Mutations in a minibinder designed against adenosylcobinamide kinase

The target is adenosylcobinamide kinase, a bacterial enzyme of cobalamin biosynthesis. Its site combines aromatic residues in loops with a leucine-bearing strand, bordered by positively charged side chains. All structures and effects on binding described here are computed predictions, not laboratory measurements.

Target sequence: MQLFIGGAWSGKRRAVTERFASPHWHSAYQGHALAEWPVAAASARCLVLEGWERWIAARLAGEADDDKLRQALSRELDTLNAWEAGQGREVVLIMLEMGRGIVPLSPEKRRLRDLNGWLAQDAAARCERVWYVRHGLYRSLKSPRE

Starting binder, 72 residues: QFEFTEEEFEEFFREFVEVEGNTSPNAFERHVRRVLKNQKEDGEEPETEEDEEYVQFLKSALQYLHHNYHHQ

Here is the predicted structure of the unmutated complex.
Amino acid sequence: MQLFIGGAWSGKRRAVTERFASPHWHSAYQGHALAEWPVAAASARCLVLEGWERWIAARLAGEADDDKLRQALSRELDTLNAWEAGQGREVVLIMLEMGRGIVPLSPEKRRLRDLNGWLAQDAAARCERVWYVRHGLYRSLKSPRE
Amino acid sequence: QFEFTEEEFEEFFREFVEVEGNTSPNAFERHVRRVLKNQKEDGEEPETEEDEEYVQFLKSALQYLHHNYHHQ
Repeated sequence: MQLFIGGAWSGKRRAVTERFASPHWHSAYQGHALAEWPVAAASARCLVLEGWERWIAARLAGEADDDKLRQALSRELDTLNAWEAGQGREVVLIMLEMGRGIVPLSPEKRRLRDLNGWLAQDAAARCERVWYVRHGLYRSLKSPRE
Repeated sequence: QFEFTEEEFEEFFREFVEVEGNTSPNAFERHVRRVLKNQKEDGEEPETEEDEEYVQFLKSALQYLHHNYHHQ
């Protein structure tokens, strides 16, 4: 899998479209639920999942145990990685870098920031390529051997 | 926190040159304008006042570029 991570306004979508020719978008910003990605995968070879911070936010009220939420998200990453192992398939993850502000957040916003940070770490550990996106530019943070 | 300085501008321009391999101030200006445009179309919500400060930084970078690299 490949991960594109950066702050708001960094150009993450453009970085993906420059590197992947005809990605299929599974986007929380377009109202798609995370669990619906297998439907999108049925017709795609390159699947892009974005808006993970919205998928996390949608689950906060229904689950007070952050470790359970983190584990559920990690299982989804493992399922995506297994799907990618099929022929001619690729998974691309776009994740928002949070925590640019210094001011303390409400308890729910802190949970979102922490879960999003843990998700980014768990995704980076699973991806063979990780790109940092800033100022409309992107750089490799992690690449395959060789 | 995104106060415009010559050092911040030069660091941004240097990064553009390193990644894109293009030293043209006109190419850099087009790039900065593209970043400004993309912020309005992404569907990502601005998180804080820092996002507004970043937009102002980009606008200041365009003004600085116009005054210092296009007037020869």

In the starting model, binder Phe12, Val35, Tyr54 and Phe57 surround target His135, while Phe16, Val19 and neighbouring residues of binder helix 1 cover target Leu137. Binder Gln39, Pro46 and Asp51, in and around the loop joining helices 2 and 3, meet target Trp9. Each round mutates the best binder so far, called the parent.

1. The E18K, Q39L variant shows essentially unchanged predicted binding. Binder position 18, in helix 1, has no lasting target contact with either charge, and Leu39 in helix 2 rests against target Trp9 as the glutamine does. The binder shifts: its Asp42 gains a salt bridge to target Arg14, its Arg34 leaves that arginine, and its Glu44 loses a hydrogen bond to the target Trp9 backbone. These changes may offset one another, and the parent is kept.

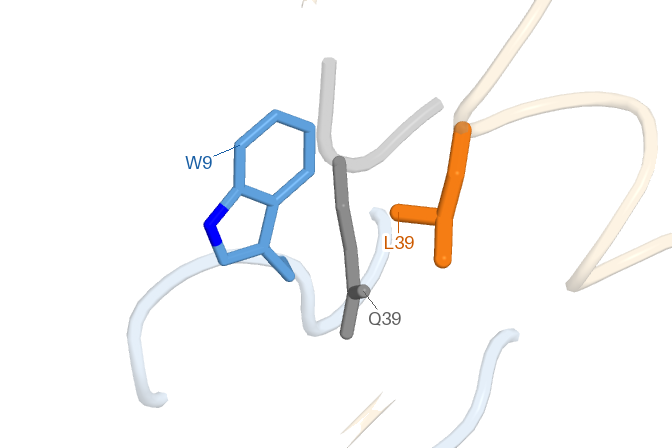
Q39L beside target Trp9, with the old side chain in gray, the new one in orange and the target in blue. The close-ups each come from a single predicted structure, whose polar contacts are dashed; the text counts only contacts that most of the models share.

2. The E45L, E50W variant is judged far worse than the parent in predicted binding. In the parent, loop residue Glu45 forms a salt bridge with target Arg54, and Glu50 in helix 3 hydrogen-bonds to the backbone of target Gly101. The variant cannot be placed reliably on the target and is dropped. Losing either carboxylate could be responsible, as could the bulk of tryptophan.

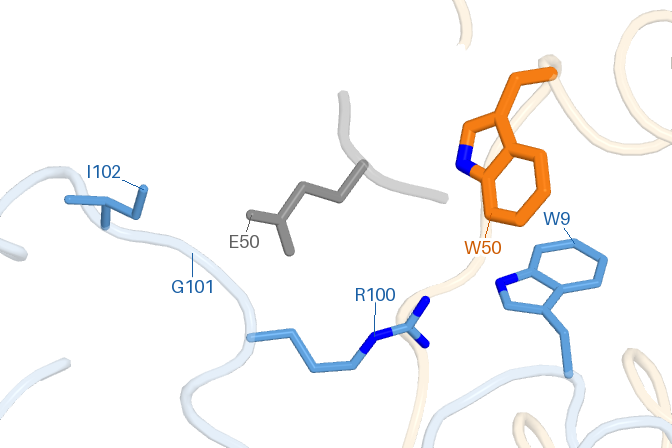
E50W overlaid on the parent's pose, with target Trp9, Arg100, Gly101 and Ile102.

3. The expected effect of H31D with R34N, both in helix 2, is much weaker binding. Binder His31 hydrogen-bonds to the backbone of target His135 and lies against target Gly136 and Leu137, while binder Arg34 touches the like-charged target Arg14. No dependable complex emerges after mutation, so the parent stays. Any relief of charge repulsion may be outweighed by losing the histidine's fit, although the mutations are not separated here.

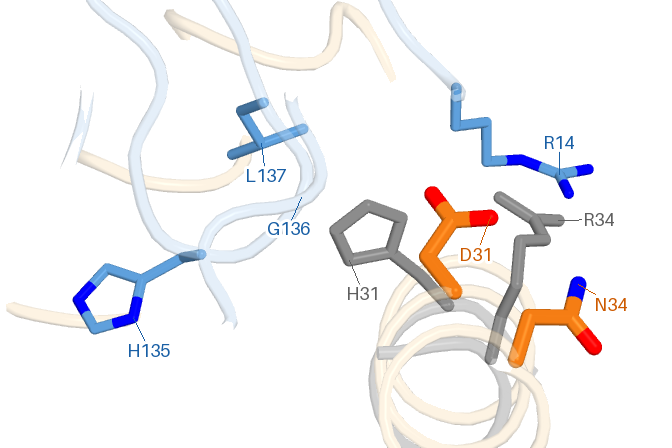
H31D and R34N overlaid on the parent's pose, with target Arg14, His135, Gly136 and Leu137.

4. If the binder takes on E44V, its engagement with the target is predicted to be preserved. This loop glutamate pairs with target Lys12, hydrogen-bonds to the backbone of target Trp9 and touches target Tyr29. Valine retains only the Tyr29 contact, suggesting that the polar interactions bring little net benefit at this position. The parent is unchanged.

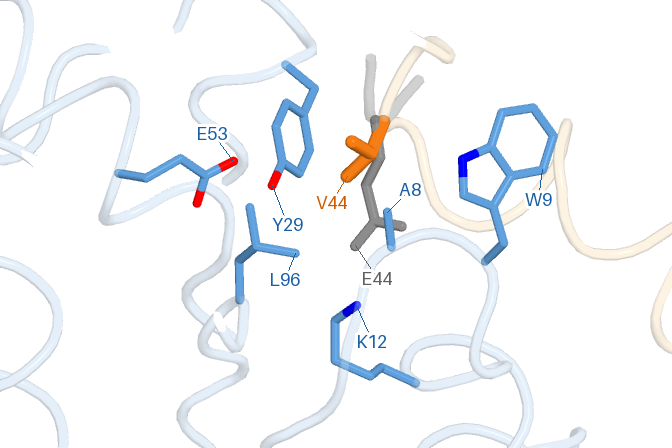
E44V with nearby target residues, including Trp9, Lys12 and Tyr29.

5. Introduced into helix 3, E50M and D51M give a modelled affinity that is severely compromised. The parent's Glu50 bonds to the backbone of target Gly101, and its Asp51 lies against target Trp9. With methionines in their place, the binder's position becomes uncertain, and the variant is discarded. Methionine is a poor substitute for a carboxylate as a hydrogen-bond acceptor, which may contribute.

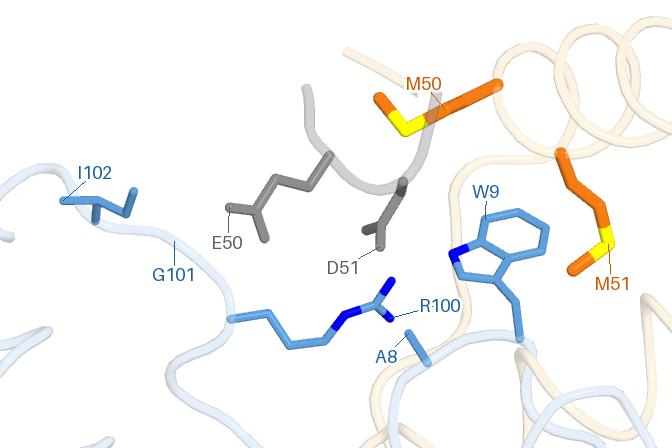
E50M and D51M overlaid on the parent's pose, with target residues including Trp9 and Gly101.

6. The mutation evaluated is E50A, and the result is predicted to be a far looser binder than the parent. Alanine cannot make the side-chain hydrogen bond to target Gly101, and no reliable binding mode is found. Removing binder Glu50 is thus enough to reproduce the outcomes of rounds 2 and 5, which points to loss of the glutamate more than to added bulk. Glu50 is retained.

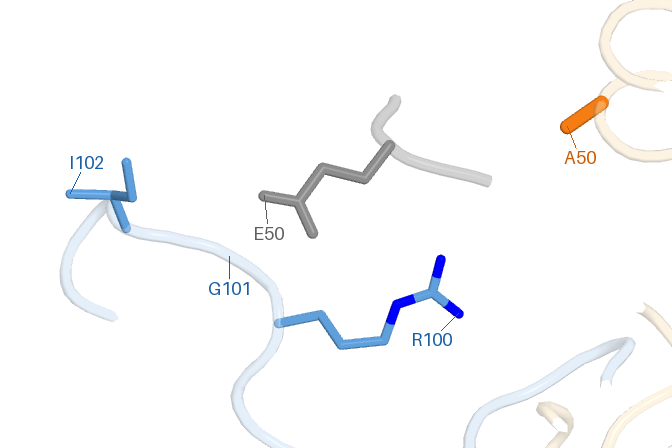
E50A overlaid on the parent's pose, with target Arg100, Gly101 and Ile102.

7. The F12N, F16V, E41Y variant shows greatly reduced predicted binding. In binder helix 1, Phe12 contacts target His135 and Phe16 contacts target Leu137, whereas Glu41 in helix 2 only grazes target Arg13. The variant has no trustworthy placement and is set aside. Stripping aromatic rings from the nonpolar face is a plausible cause, but no mutation is isolated.

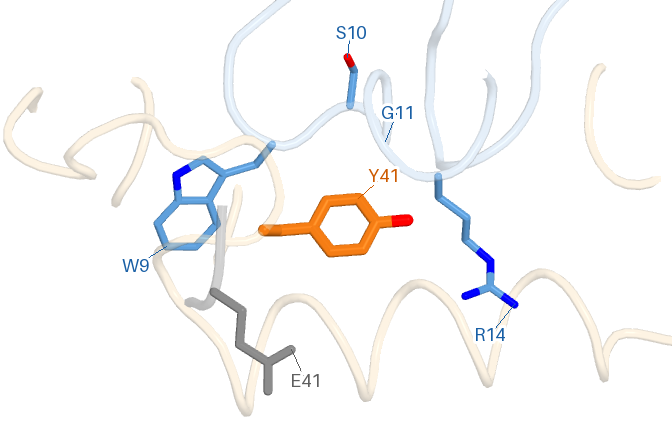
E41Y with target Trp9, Ser10, Gly11 and Arg14.

8. The Y69H variant is judged about equivalent to the parent in computed binding. Position 69 lies near the end of binder helix 3, where neither tyrosine nor histidine consistently reaches the target. The mutation is not carried forward.

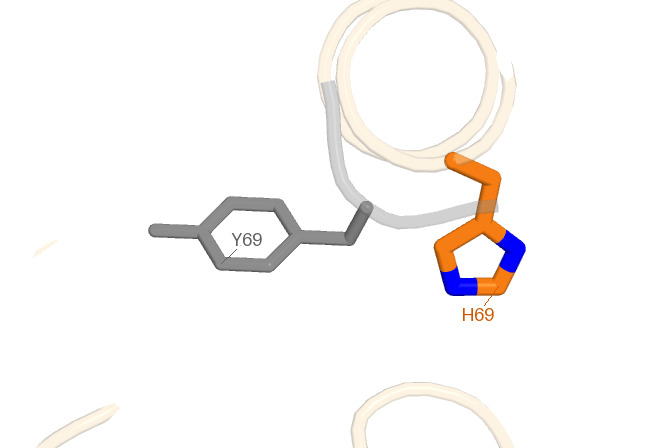
Y69H, with no target residue near enough to draw.

9. The predicted effect of H31S is that binding gets much weaker. Serine is probably too short to reproduce the histidine's hydrogen bond to the target His135 backbone or its fit against target Gly136 and Leu137, and the complex is no longer modelled with confidence. Replacing binder His31 alone therefore suffices for a loss like that of round 3. The parent stands.

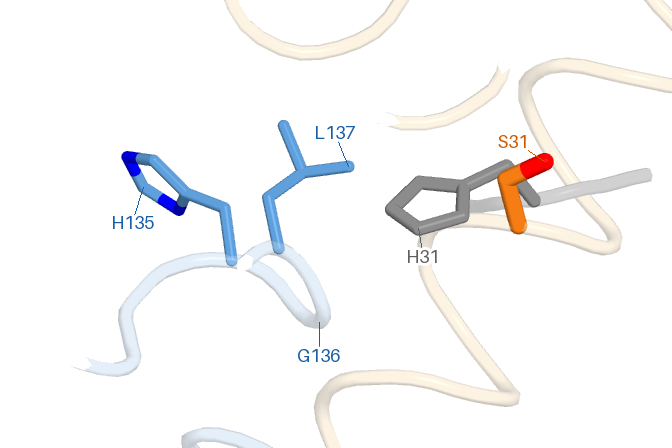
H31S overlaid on the parent's pose, with target His135, Gly136 and Leu137.

10. If the binder takes on E18S and N38T, its engagement is expected to be preserved. Position 18 in helix 1 again forms no persistent contact, and position 38 in helix 2 only brushes target Arg14 as either asparagine or threonine. These peripheral polar exchanges are not adopted.

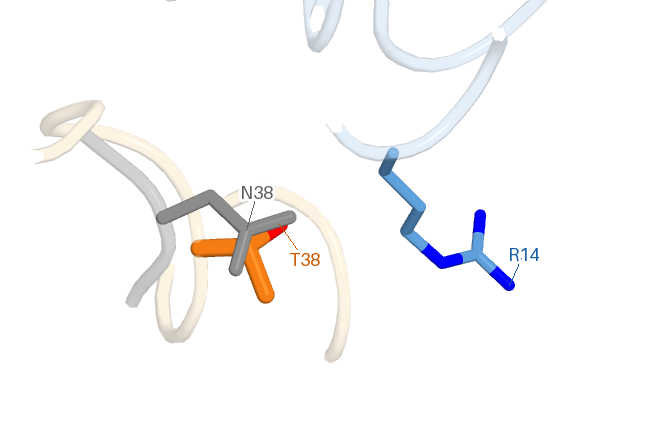
N38T beside target Arg14.

11. Introduced together, E15D, G43K and E44V give an improved predicted affinity. The shorter Asp15 in binder helix 1 keeps the salt bridge to target Arg139 but loses contact with target Leu137. In the loop, Lys43 lies against target Trp9, where glycine only grazes target Tyr29. Binder Val44 gives up the glutamate's polar bonds, keeps the Tyr29 contact and adds target Arg13. As the binder shifts, its Phe2 reaches target Trp9, its Phe12 reaches target Leu137, and its Asp42 pairs with target Arg14, against which its Arg34 no longer rests. Since E44V alone is neutral, the gain presumably needs at least one of the other mutations. This variant becomes the parent.

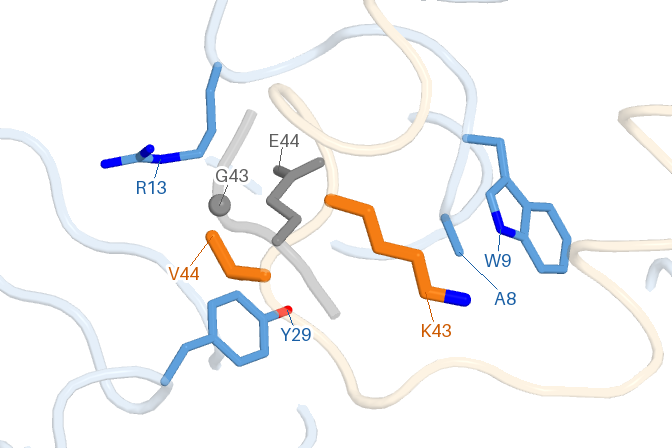
E44V and G43K, with the old binder overlaid on the new pose, near target Ala8, Trp9, Arg13 and Tyr29.

12. Under evaluation are E11Y, V19L and D42E, and the result is modelled as a far looser binder. The parent's Glu11 and Val19, in helix 1, respectively pair with target Arg134 and touch target Leu137, while its loop residue Asp42 pairs with target Arg14. The variant finds no convincing orientation and is rejected. Tyrosine removes a charge and each replacement is larger, so a lost salt bridge and crowding are both possible causes.

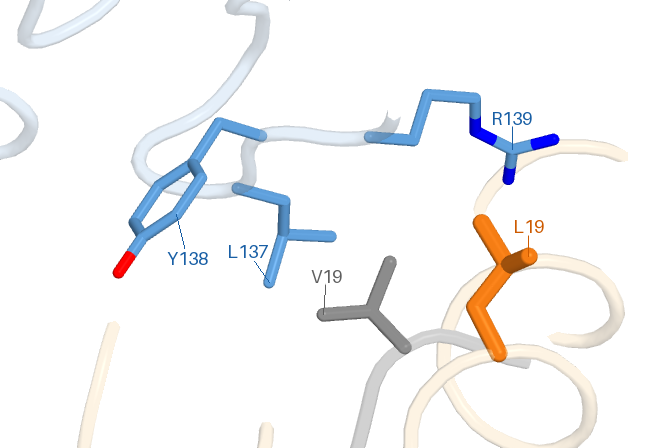
V19L overlaid on the parent's pose, with target Leu137, Tyr138 and Arg139.

13. The E41L variant shows reduced predicted binding. Either side chain at this helix 2 position makes only glancing contact with target Arg14, so local packing does not explain the result. Elsewhere, binder Val44, Glu45 and Glu50 lose contact with target Arg13, Tyr29 and Trp9, respectively. Removing a negative charge near the target's arginines may unsettle the adjoining binder loop. Glu41 is kept.

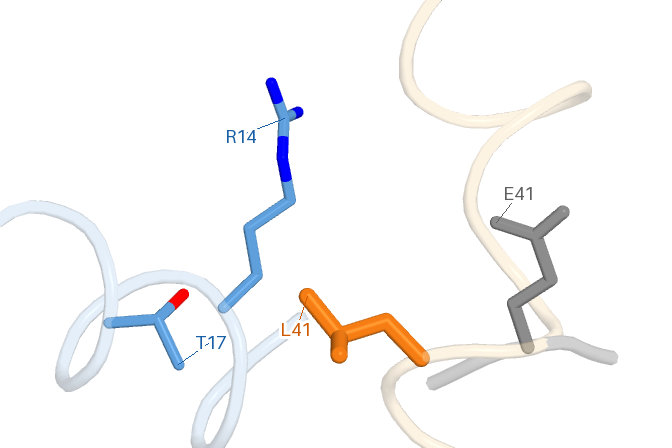
E41L with target Arg14 and Thr17.

14. The Y54K variant is judged far worse than the parent in modelled binding. Binder Tyr54, in helix 3, contacts target Trp9 and His135 and hydrogen-bonds to the latter. Lysine leaves the complex poorly defined and is not adopted. Its ammonium group cannot accept a hydrogen bond, and its charge may be unwelcome at this spot.

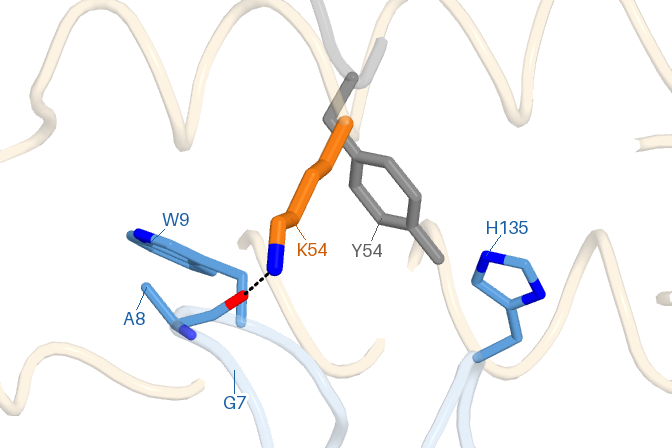
Y54K with target Gly7, Ala8, Trp9 and His135.

15. The expected effect of Q39G is that binding gets stronger. Removing this helix 2 side chain leaves only marginal contact with target Trp9, but binder Leu36 and Lys40 now meet that residue, while binder Phe2 and Glu50 withdraw from it. Binder Glu45 also reaches target Ala8. The benefit seems to come from neighbours rearranging around the tryptophan, and the variant becomes the parent.

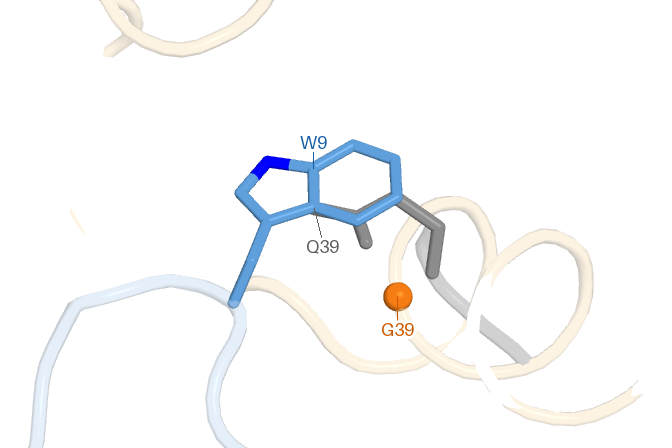
Q39G beside target Trp9.

16. If the binder takes on E20K and Y54E, its engagement is predicted to be enhanced. Lys20 in helix 1 lies along target Leu137, which the parent's glutamate scarcely reaches. Binder Glu54 loses the ring's packing against target His135 but keeps a hydrogen bond to it, along with contact to target Trp9. Binder Val35 gains target Gly136, whereas binder Lys43 leaves Trp9 and binder Glu45 loses target Ala8 and a salt bridge to target Lys12. Together with round 14, this suggests that accepting a hydrogen bond matters more at position 54 than aromaticity. Neither mutation can be credited alone, and both are carried forward.

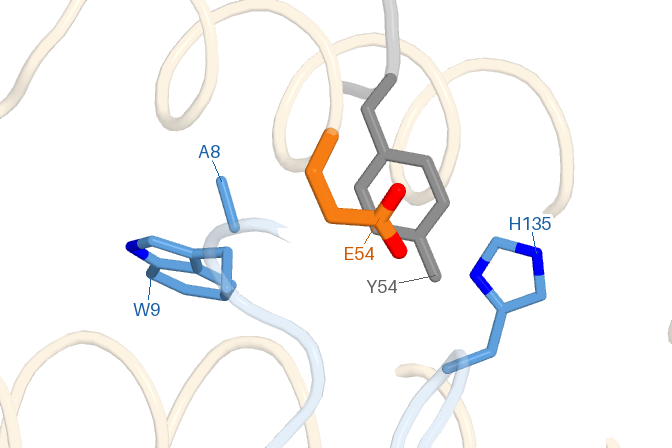
Y54E with target Ala8, Trp9 and His135.

17. Introduced into the binder, G39I and D51R give an improved computed affinity. Ile39 restores direct packing between helix 2 and target Trp9, and Arg51 in helix 3 maintains the aspartate's contact with that residue. A branched hydrocarbon and a guanidinium group can each suit an indole ring, though their contributions are not separated. Binder Asp42 now touches Trp9 and switches its salt bridge from target Arg14 to Arg13, and binder Val44 adds target Gln30. Binder Leu36 leaves Trp9, and binder Glu41 loses a salt bridge to Arg14. Small size at position 39 is evidently not required in this context. The variant becomes the parent.

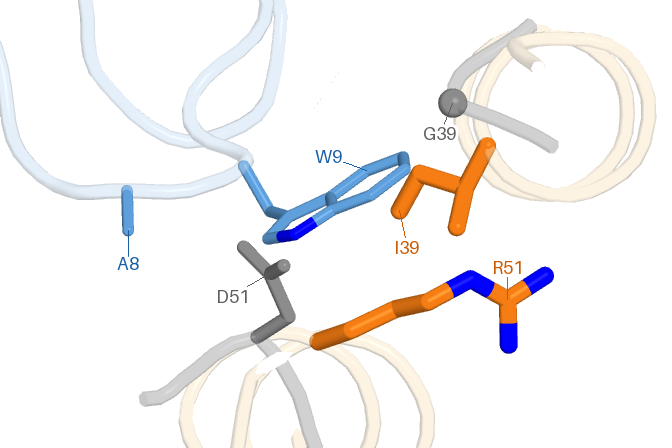
D51R and G39I with target Ala8 and Trp9.

18. The mutations evaluated are E3V and N26A, and the result is predicted to bind about as tightly as the parent. Neither position 3, in the binder's N-terminal loop, nor position 26, in helix 2, holds a stable target contact before or after mutation. The parent is retained.

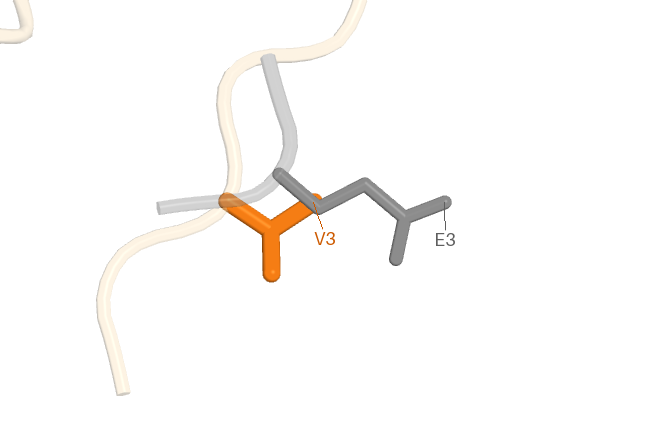
E3V, with no target residue within drawing range.

The best design overall comes from round 17. It carries E15D, E20K, Q39I, G43K, E44V, D51R and Y54E relative to the start. Its predicted binding is far better than that of the starting binder, and its interface is modelled with confidence.

Final sequence: QFEFTEEEFEEFFRDFVEVKGNTSPNAFERHVRRVLKNIKEDKVEPETEEREEEVQFLKSALQYLHHNYHHQ

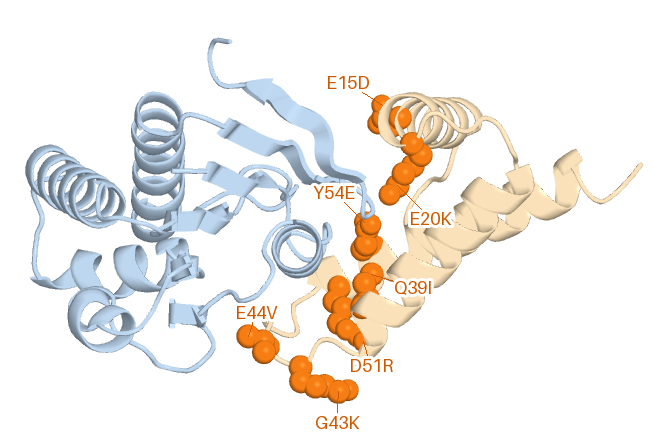
The final complex, with the target in pale blue, the binder in pale orange and side chains that differ from the start as orange spheres.

The predictions favor a binder that covers target His135, Gly136 and Leu137 with a largely nonpolar face, here Phe12, Phe16, Val19, Val35 and Phe57, joined by Lys20. They also favor hydrogen bonds to target His135, from histidine at binder position 31 and from tyrosine or glutamate at 54. Target Trp9 is best surrounded, here by binder Ile39, Asp42, Glu45, Pro46, Arg51 and Glu54, with position 39 accepting varied side chains. At the rim, acidic binder residues 11, 42 and 45 pair with target Arg134, Arg13 and Lys12, respectively, while valine suffices at 44 against target Tyr29. Glutamate is preferred at binder position 50, although its final contact is with target Ala8, so the original hydrogen bond may not be the whole reason.

The predictions disfavor serine at binder position 31, alanine or other nonpolar residues at 50, lysine at 54 and leucine at 41. On the less direct evidence of combined mutations, they also argue against shrinking binder Phe12 and Phe16 or enlarging positions 11, 19 and 42 together.